# Designing a minibinder against an ArsR-type helix-turn-helix protein

The target is a protein containing an ArsR-type helix-turn-helix domain, a fold common among transcriptional regulators. The site is a mostly helical surface where hydrophobic side chains lie among polar and charged ones.

Target sequence: MLIDILISKVRVKIFELFLGLPGQSYHVREIVRRVGEEINAVRRELARLEKTGFVQSEWRANRRYYSVKRDFIFLPEFLSMINKNIGLGGAIIKNRAKLGKISFAMLSGSFVKGKPYNQNDIDLFVVGTIVLPELSSIIKEEEARRNREINFTPMTDEEFNFRKNRRDPFVLNILSKPRVMLIGEEEELVKL

The starting binder has 64 residues and three helices: MDKLEKMAEKVNNNTFTEEELEEFEADIKEVIENIDSEEDEEIALYYMGVYFIARLILEERKKQ

Folding the sequences together gives this model.
Amino acid sequence: MLIDILISKVRVKIFELFLGLPGQSYHVREIVRRVGEEINAVRRELARLEKTGFVQSEWRANRRYYSVKRDFIFLPEFLSMINKNIGLGGAIIKNRAKLGKISFAMLSGSFVKGKPYNQNDIDLFVVGTIVLPELSSIIKEEEARRNREINFTPMTDEEFNFRKNRRDPFVLNILSKPRVMLIGEEEELVKL
Amino acid sequence: MDKLEKMAEKVNNNTFTEEELEEFEADIKEVIENIDSEEDEEIALYYMGVYFIARLILEERKKQ
């Protein structure tokens, strides 16, 4: 147990797996395959990571599945760092000049909570004058990486300000959800 | 622990160098070797996570 605090090769690989696609759930044999380490070593490290509160597990039939624990103390900060620099969020920030005049861009849903995908959650909300073909290309790459559709909502500045000022339920619902800001200031986004 | 906090900011902003990441790894190992409490363990876990994220960012840079 005291050795649990030591950095191990297996632990590093498991961390990279889970941080690379937060919100994914894996059974043990899938983790072993992706990490490429011996199964008992993987099981020991998963048990240690569960004890620290980084991952959680559940049984489904005869398989034990692991995912990042939703209430892991540092998850919001880690997801913010990942979303700003890697994948969809990183691509939006990097290609900002090609995407038009964007006032706000934010990620939400499973991108920011480490929860399973919910098709009713908005993943990406963008306010501004958007070059849709360019943004659609970036979104398609993320859809391929995650093997699922990205729930994307665009809005002009005029429509956003109008609906926000009238307290439109659709806009208020978006603004009530956790998010990672990619472009624009959160204070200005949520200000009524 | 000002060095560790500064490095976490650089990771968040994608402004760190490979040299700074190597120094960060060494600093984290020292933190781990000196763990004396549950609070120390949480600090170590946080910076290990930041280190792993920095490695993912470096891999993303190399694809470009």

None of these binders has been made or assayed, so every structure and binding effect is a prediction. Each variant is built on, and compared with, the best design so far, called the parent.

## Asparagine in place of Arg55

The binder's Arg55, on helix 3, forms a salt bridge with the target's Glu16. The asparagine variant is predicted to bind about as well as the parent. Asn55 makes no steady contact, so the bridge seems to contribute little. The parent stays.

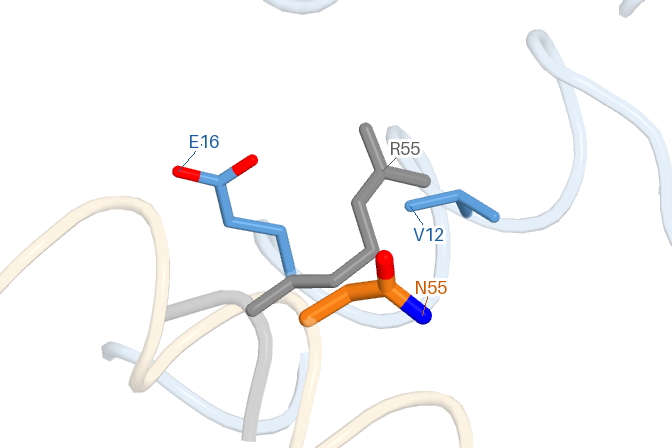
Asparagine in place of Arg55 beside target Val12 and Glu16, with the old side chain gray, the new one orange and target residues blue. Here and below, any dashes link polar atoms that lie close in one sampled model; the discussion ignores those that don't recur across predictions.

## Phenylalanine in place of Ile32, valine in place of Leu45, tryptophan in place of Ile53, tyrosine in place of Glu60

The binder's Ile32 packs against target Ile7, Leu45 against target Phe15 and Phe72, and Ile53 against target Phe78, Met81 and Ile82. Binder Glu60 grazes target residues 85 to 87.

Relative to the parent, this combination is expected to bind far worse, and it is dropped. No reliable bound structure emerges. Three new aromatic side chains may crowd the interface, but no single change can be blamed.

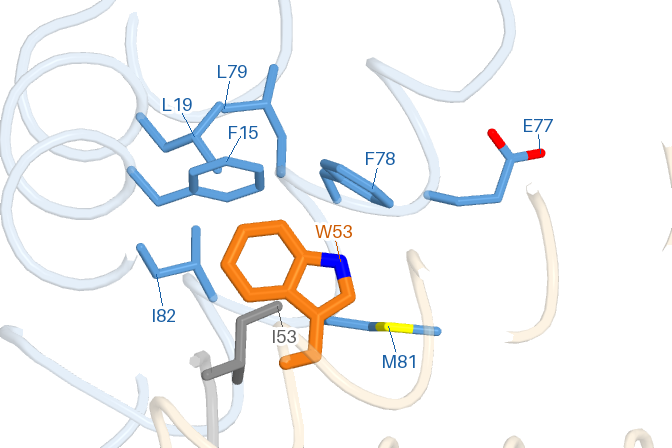
Tryptophan in place of Ile53, with target Phe15, Leu19, Phe78, Met81 and Ile82.

## Methionine in place of Ala8

The binder's Ala8, on helix 1, just brushes target Met81. If methionine is introduced, predicted binding weakens, so alanine stays. Met8 reaches target Glu77, while binder Val11 gains packing on target Met81 and a backbone hydrogen bond to target Asn85. These added contacts do not explain the loss.

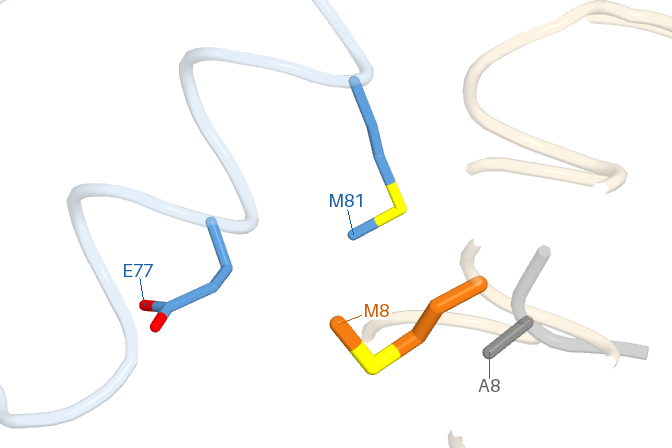
Methionine in place of Ala8, with target Glu77 and Met81.

## Glutamate in place of Asn12, aspartate in place of Glu38, valine in place of Leu45, asparagine in place of Arg55

The binder's Asn12 rests on target Met81 and hydrogen-bonds through the backbone to target Asn85. Binder Glu38 has no steady partner, Leu45 meets target Phe15 and Phe72, and Arg55 pairs with target Glu16.

This variant is predicted to bind better and becomes the parent. Glu12 keeps the old contacts and adds a salt bridge to target Lys84. Val45 sits against target Leu2, Phe72 and Phe74, and binder Ile32 picks up target Ile3. Asp38 and Asn55 hold nothing steadily. The new charge pair or the repacking may help, though neither is tested alone.

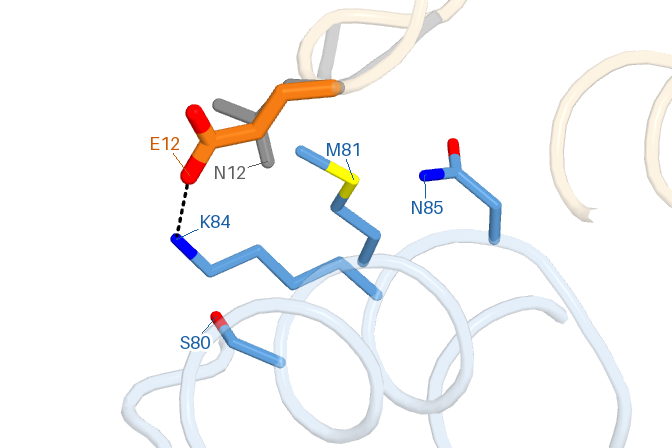
Glutamate in place of Asn12, with target Ser80, Met81, Lys84 and Asn85.

## Leucine in place of Tyr51

The binder's Tyr51, on helix 3, has no lasting contact with the target. Compared with the parent, the leucine variant is computed to bind far worse and is set aside.

Leu51 finds no partner either, but the binder shifts. Its Phe52 leaves target Val12 for Glu16 and Leu19, its Val45 trades target Phe74 for Phe15, and its Ile32 loses target Ile3. Position 51 apparently influences how this parent seats itself.

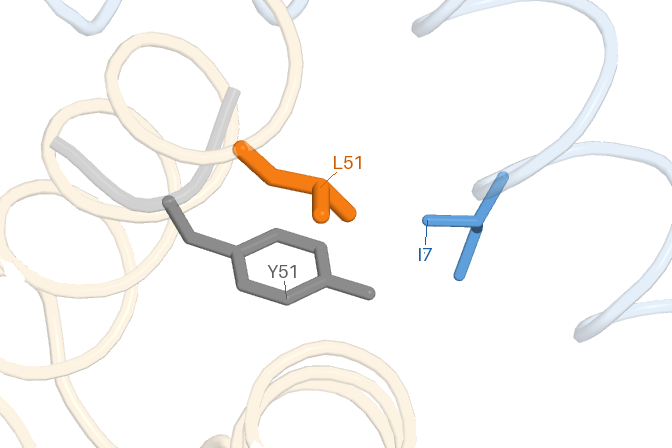
Leucine in place of Tyr51, with target Ile7.

## Leucine in place of Glu12, leucine in place of Tyr51, tyrosine in place of Phe52, proline in place of Gln64

The binder's Glu12 contacts target Met81, Lys84 and Asn85, while Tyr51 has no steady partner. Binder Phe52 lies against target Val12 and Phe15, and the terminal Gln64 packs against and hydrogen-bonds to target Lys94.

With these changes, the predicted verdict is improvement, and all four are carried forward. Tyr52 retains the ring's contacts and adds packing and a hydrogen bond with target Arg11. Leu51 now reaches target Ile7. Binder Val45 gains target Thr52, and binder Leu56 gains target Val12. Leu12 gives up the salt bridge, and Pro64 lets go of target Lys94. The effect of Leu51 evidently depends on context, perhaps because Tyr52 steadies the helix against the target.

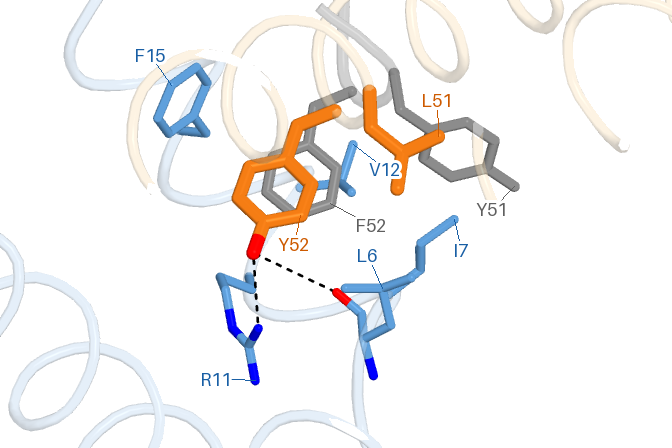
Tyrosine in place of Phe52 and leucine in place of Tyr51, with target Leu6, Ile7, Arg11, Val12 and Phe15.

## Asparagine in place of Leu12, leucine in place of Val45, tyrosine in place of Leu51, phenylalanine in place of Tyr52

The binder's Leu12 contacts target Met81 and Asn85, and Val45 target Thr52, Phe72 and Phe74. Binder Leu51 touches target Ile7, and Tyr52 engages target Arg11, Val12 and Phe15.

This variant, which restores four starting residues, is predicted to bind worse and is not kept. Asn12 preserves the contacts, and Leu45 swaps target Phe74 for Phe15. Tyr51 loses its partner, while Phe52 only skims target Val12 and Phe15. A looser hold around positions 51 and 52 is a plausible cause.

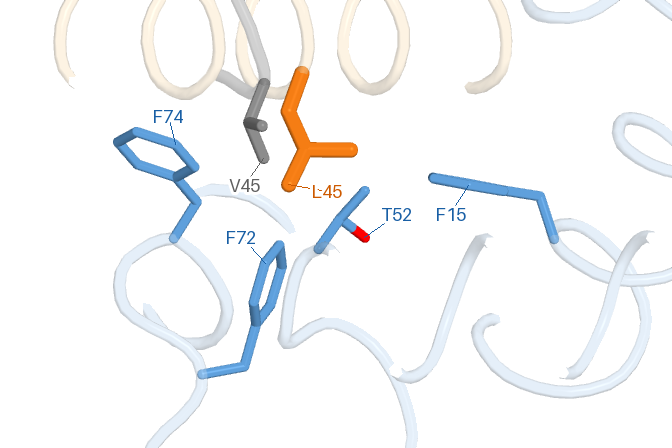
Leucine in place of Val45, with target Phe15, Thr52, Phe72 and Phe74.

## Tryptophan in place of Val50

The binder's Val50, on helix 3, packs against target Met81. Relative to the parent, tryptophan is expected to bind far worse, so valine remains. The complex has no dependable arrangement, which suggests that the indole ring is too large for this spot.

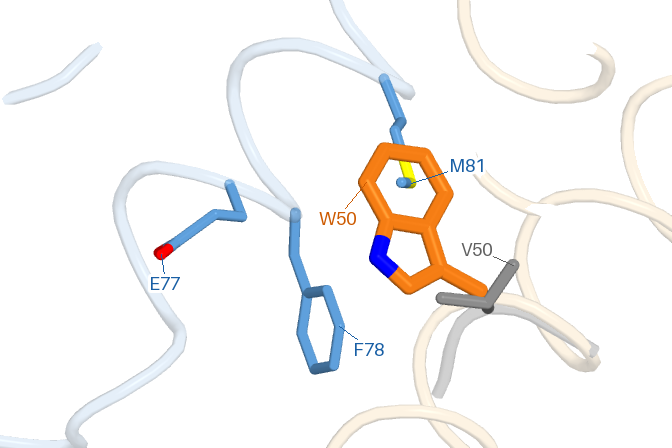
Tryptophan in place of Val50, laid onto the parent's pose, with target Glu77, Phe78 and Met81.

## Threonine in place of Glu42, alanine in place of Val50, valine in place of Ile53, aspartate in place of Glu60

The binder's Glu42 grazes target Ile73 and Phe74, and Glu60 grazes target Asn85 and Ile86. Binder Val50 meets target Met81, while Ile53 nestles among target Phe15, Leu19, Phe78, Met81 and Ile82.

If these changes are made, predicted binding falls steeply, and the parent stands. No binding mode can be assigned with confidence. Shrinking two central hydrophobic residues together may leave the interface underfilled.

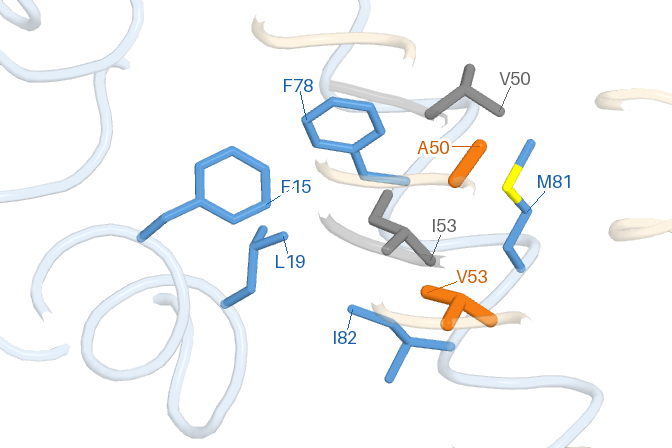
Valine in place of Ile53 and alanine in place of Val50, with target Phe15, Leu19, Phe78, Met81 and Ile82.

## Isoleucine in place of Leu12, alanine in place of Glu33, aspartate in place of Glu42, phenylalanine in place of Met48

The binder's Leu12 contacts target Met81 and Asn85, and Glu33 has no steady partner. Binder Glu42 brushes target Ile73 and Phe74, and Met48 lies on target Leu2 and Leu6.

The variant is predicted to bind far worse and is discarded. Ile12 lacks the backbone hydrogen bond to target Asn85, Phe48 loses target Leu6, and binder Val45 loses target Thr52. Contacts at 33 and 42 are unchanged. Isoleucine's branching near the backbone may disturb the hydrogen bond, although the changes cannot be separated.

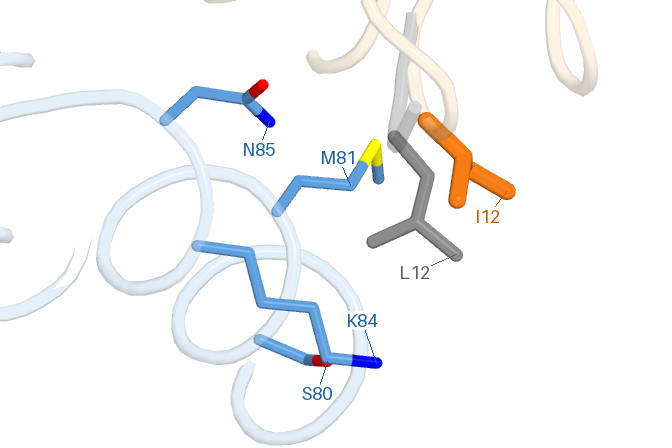
Isoleucine in place of Leu12, with target Ser80, Met81, Lys84 and Asn85.

## Lysine in place of Glu42

The binder's Glu42, early in helix 3, lightly touches target Ile73 and Phe74. Against the parent, lysine is computed to bind better, making this the new parent. Lys42 merely grazes target Phe74, and binder Ile53 loses target Ile82. The contacts do not account for the gain, though reversing a charge on this acidic binder might matter.

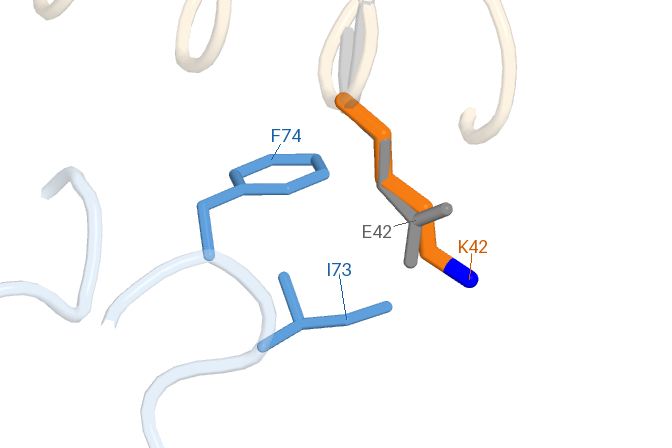
Lysine in place of Glu42, with target Ile73 and Phe74.

## Tyrosine in place of Glu5

The binder's Glu5, on helix 1, makes no steady target contact. With tyrosine introduced, the predicted verdict is impairment, and glutamate stays.

Tyr5 also makes none, yet the binder moves. It gains contacts, including a salt bridge from its Asp38 to target Lys51, but its Met48 and Leu51 leave target Leu6 and its Val45 leaves target Phe74. The lost hydrophobic packing may outweigh the gains.

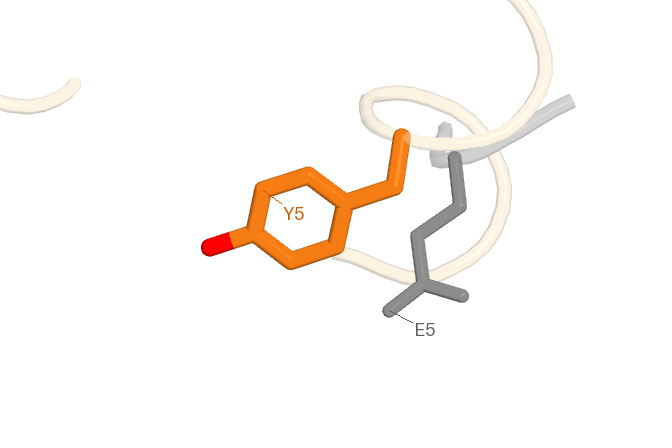
Tyrosine in place of Glu5, with no target residue close enough to draw.

## Phenylalanine in place of Tyr52

The binder's Tyr52 hydrogen-bonds to target Arg11 and packs against target Arg11, Val12 and Phe15. The phenylalanine variant is predicted to bind far worse, so tyrosine is retained.

The ring leaves target Arg11 and Val12 and settles against target Phe15, Glu16 and Leu19, much as it does when Leu51 is introduced alone. Only a hydroxyl has been removed, so that group probably anchors the ring beside the arginine.

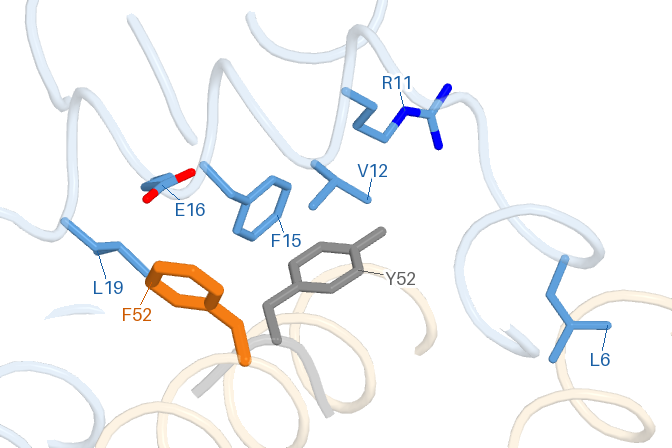
Phenylalanine in place of Tyr52, with target Arg11, Val12, Phe15, Glu16 and Leu19.

## Glutamate in place of Met48

The binder's Met48, on helix 3, rests on target Leu6. Relative to the parent, glutamate is expected to bind about the same, and the parent is unchanged.

Glu48 packs against target Arg11 and Phe15 and forms a salt bridge with the arginine. Among other rearrangements, binder Tyr52 loses its hydrogen bond to that arginine, and binder Leu51 loses target Ile7. One polar partner for the arginine seems to replace another.

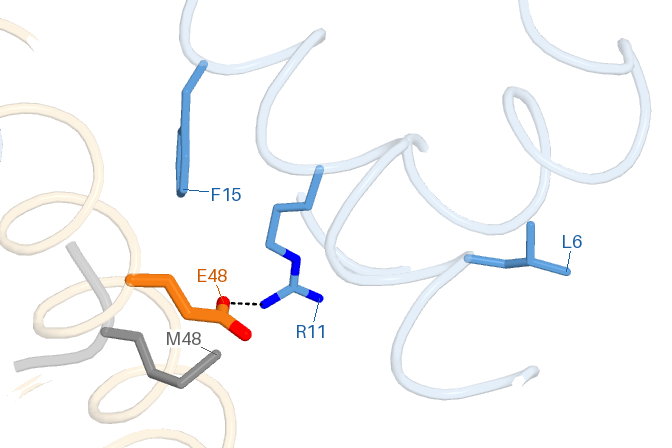
Glutamate in place of Met48, with target Leu6, Arg11 and Phe15.

## Glutamate in place of Leu12, glutamate in place of Lys29, valine in place of Ile53, glutamine in place of Asn55

In this parent, binder Leu12 contacts target Ser80, Met81 and Asn85, Lys29 meets target Leu6, and Asn55 meets target Ile7. Binder Ile53 spans target Phe15, Leu19, Phe78 and Met81.

If these changes are introduced, predicted binding drops sharply, and they are not kept. Glu12 adds polar bonds to target Ser80 and Lys84, Glu29 moves to target Ile3, and Gln55 only brushes target Val12. Val53 reaches just target Met81 and Ile82, and binder Ile57 loses target Ile86. Since Glu12 appears in an earlier parent, the thinner packing at 53 is a likelier cause.

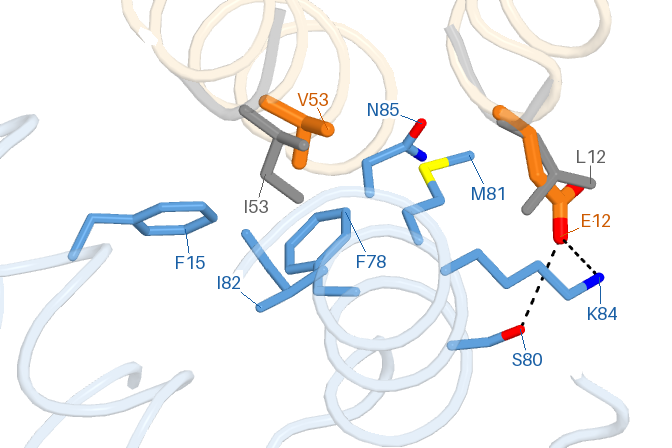
Glutamate in place of Leu12 and valine in place of Ile53, with target Phe15, Phe78, Met81, Ile82, Lys84 and Asn85.

## Phenylalanine in place of Leu12, isoleucine in place of Met48, leucine in place of Gly49, methionine in place of Ile53

The binder's Leu12 contacts target Ser80, Met81 and Asn85, and Met48 target Leu6. Binder Gly49 lies close to target Phe15 and Phe78, which Ile53 packs against along with target Leu19 and Met81.

This variant is predicted to bind far worse and is dropped. It yields no trustworthy complex. Leucine may not fit where glycine leaves room for two target rings, but the other changes could also contribute.

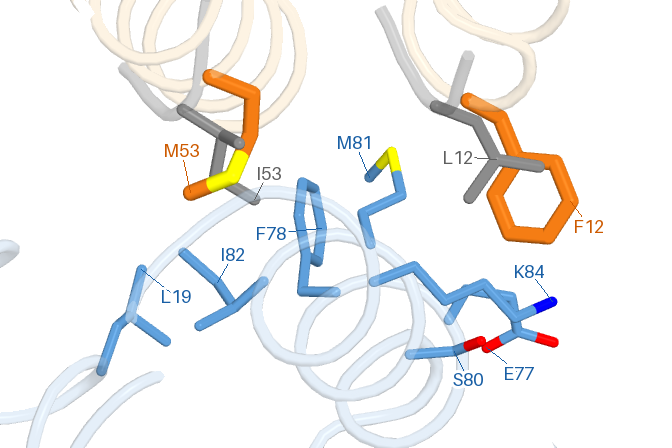
Methionine in place of Ile53 and phenylalanine in place of Leu12, with target Leu19, Phe78, Ser80, Met81 and Lys84.

## What this target wants from a binder

The best design is the Lys42 variant, which also carries Leu12, Asp38, Val45, Leu51, Tyr52, Asn55 and Pro64. It is predicted to bind far better than the starting binder, with a confidently modelled interface.

Final sequence: MDKLEKMAEKVLNNTFTEEELEEFEADIKEVIENIDSDEDEKIAVYYMGVLYIANLILEERKKP

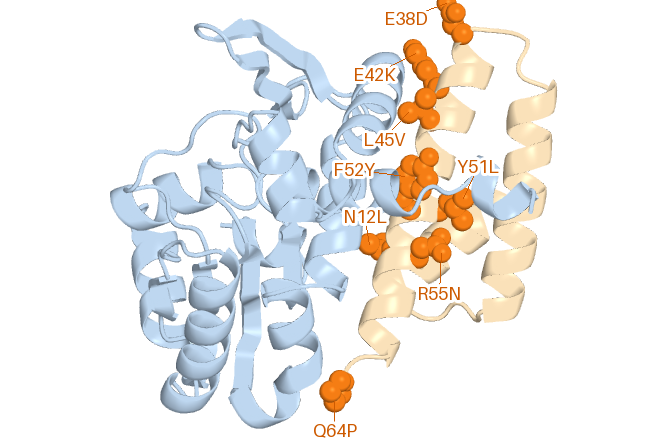
The final complex, with the target pale blue, the binder pale orange and side chains that differ from the start as orange spheres.

The predictions favor a largely hydrophobic face on the binder's helix 3. Its Val45 and Tyr46 cover target Phe72, Phe74 and Phe78, its Val50 meets target Met81, and its Ile53 sits among target Phe15, Leu19, Phe78 and Met81. Farther along, binder Leu56 and Ile57 reach target Val12 and Ile86, respectively.

The clearest polar preference is tyrosine at binder position 52, hydrogen-bonded to target Arg11. Leucine at 51, against target Leu6 and Ile7, is favored only in designs that also have that tyrosine. Every parent keeps a backbone hydrogen bond from position 12 to target Asn85, and lysine is preferred to glutamate at 42 for reasons the contacts leave open.

The predictions argue against tryptophan at binder position 50, phenylalanine at 52, methionine at 8 and tyrosine at 5. Every variant that replaces Ile53 fares far worse, though always with other changes present. Salt bridges to target Glu16 and Lys84 appear dispensable, and an added contact is no guarantee of better predicted binding.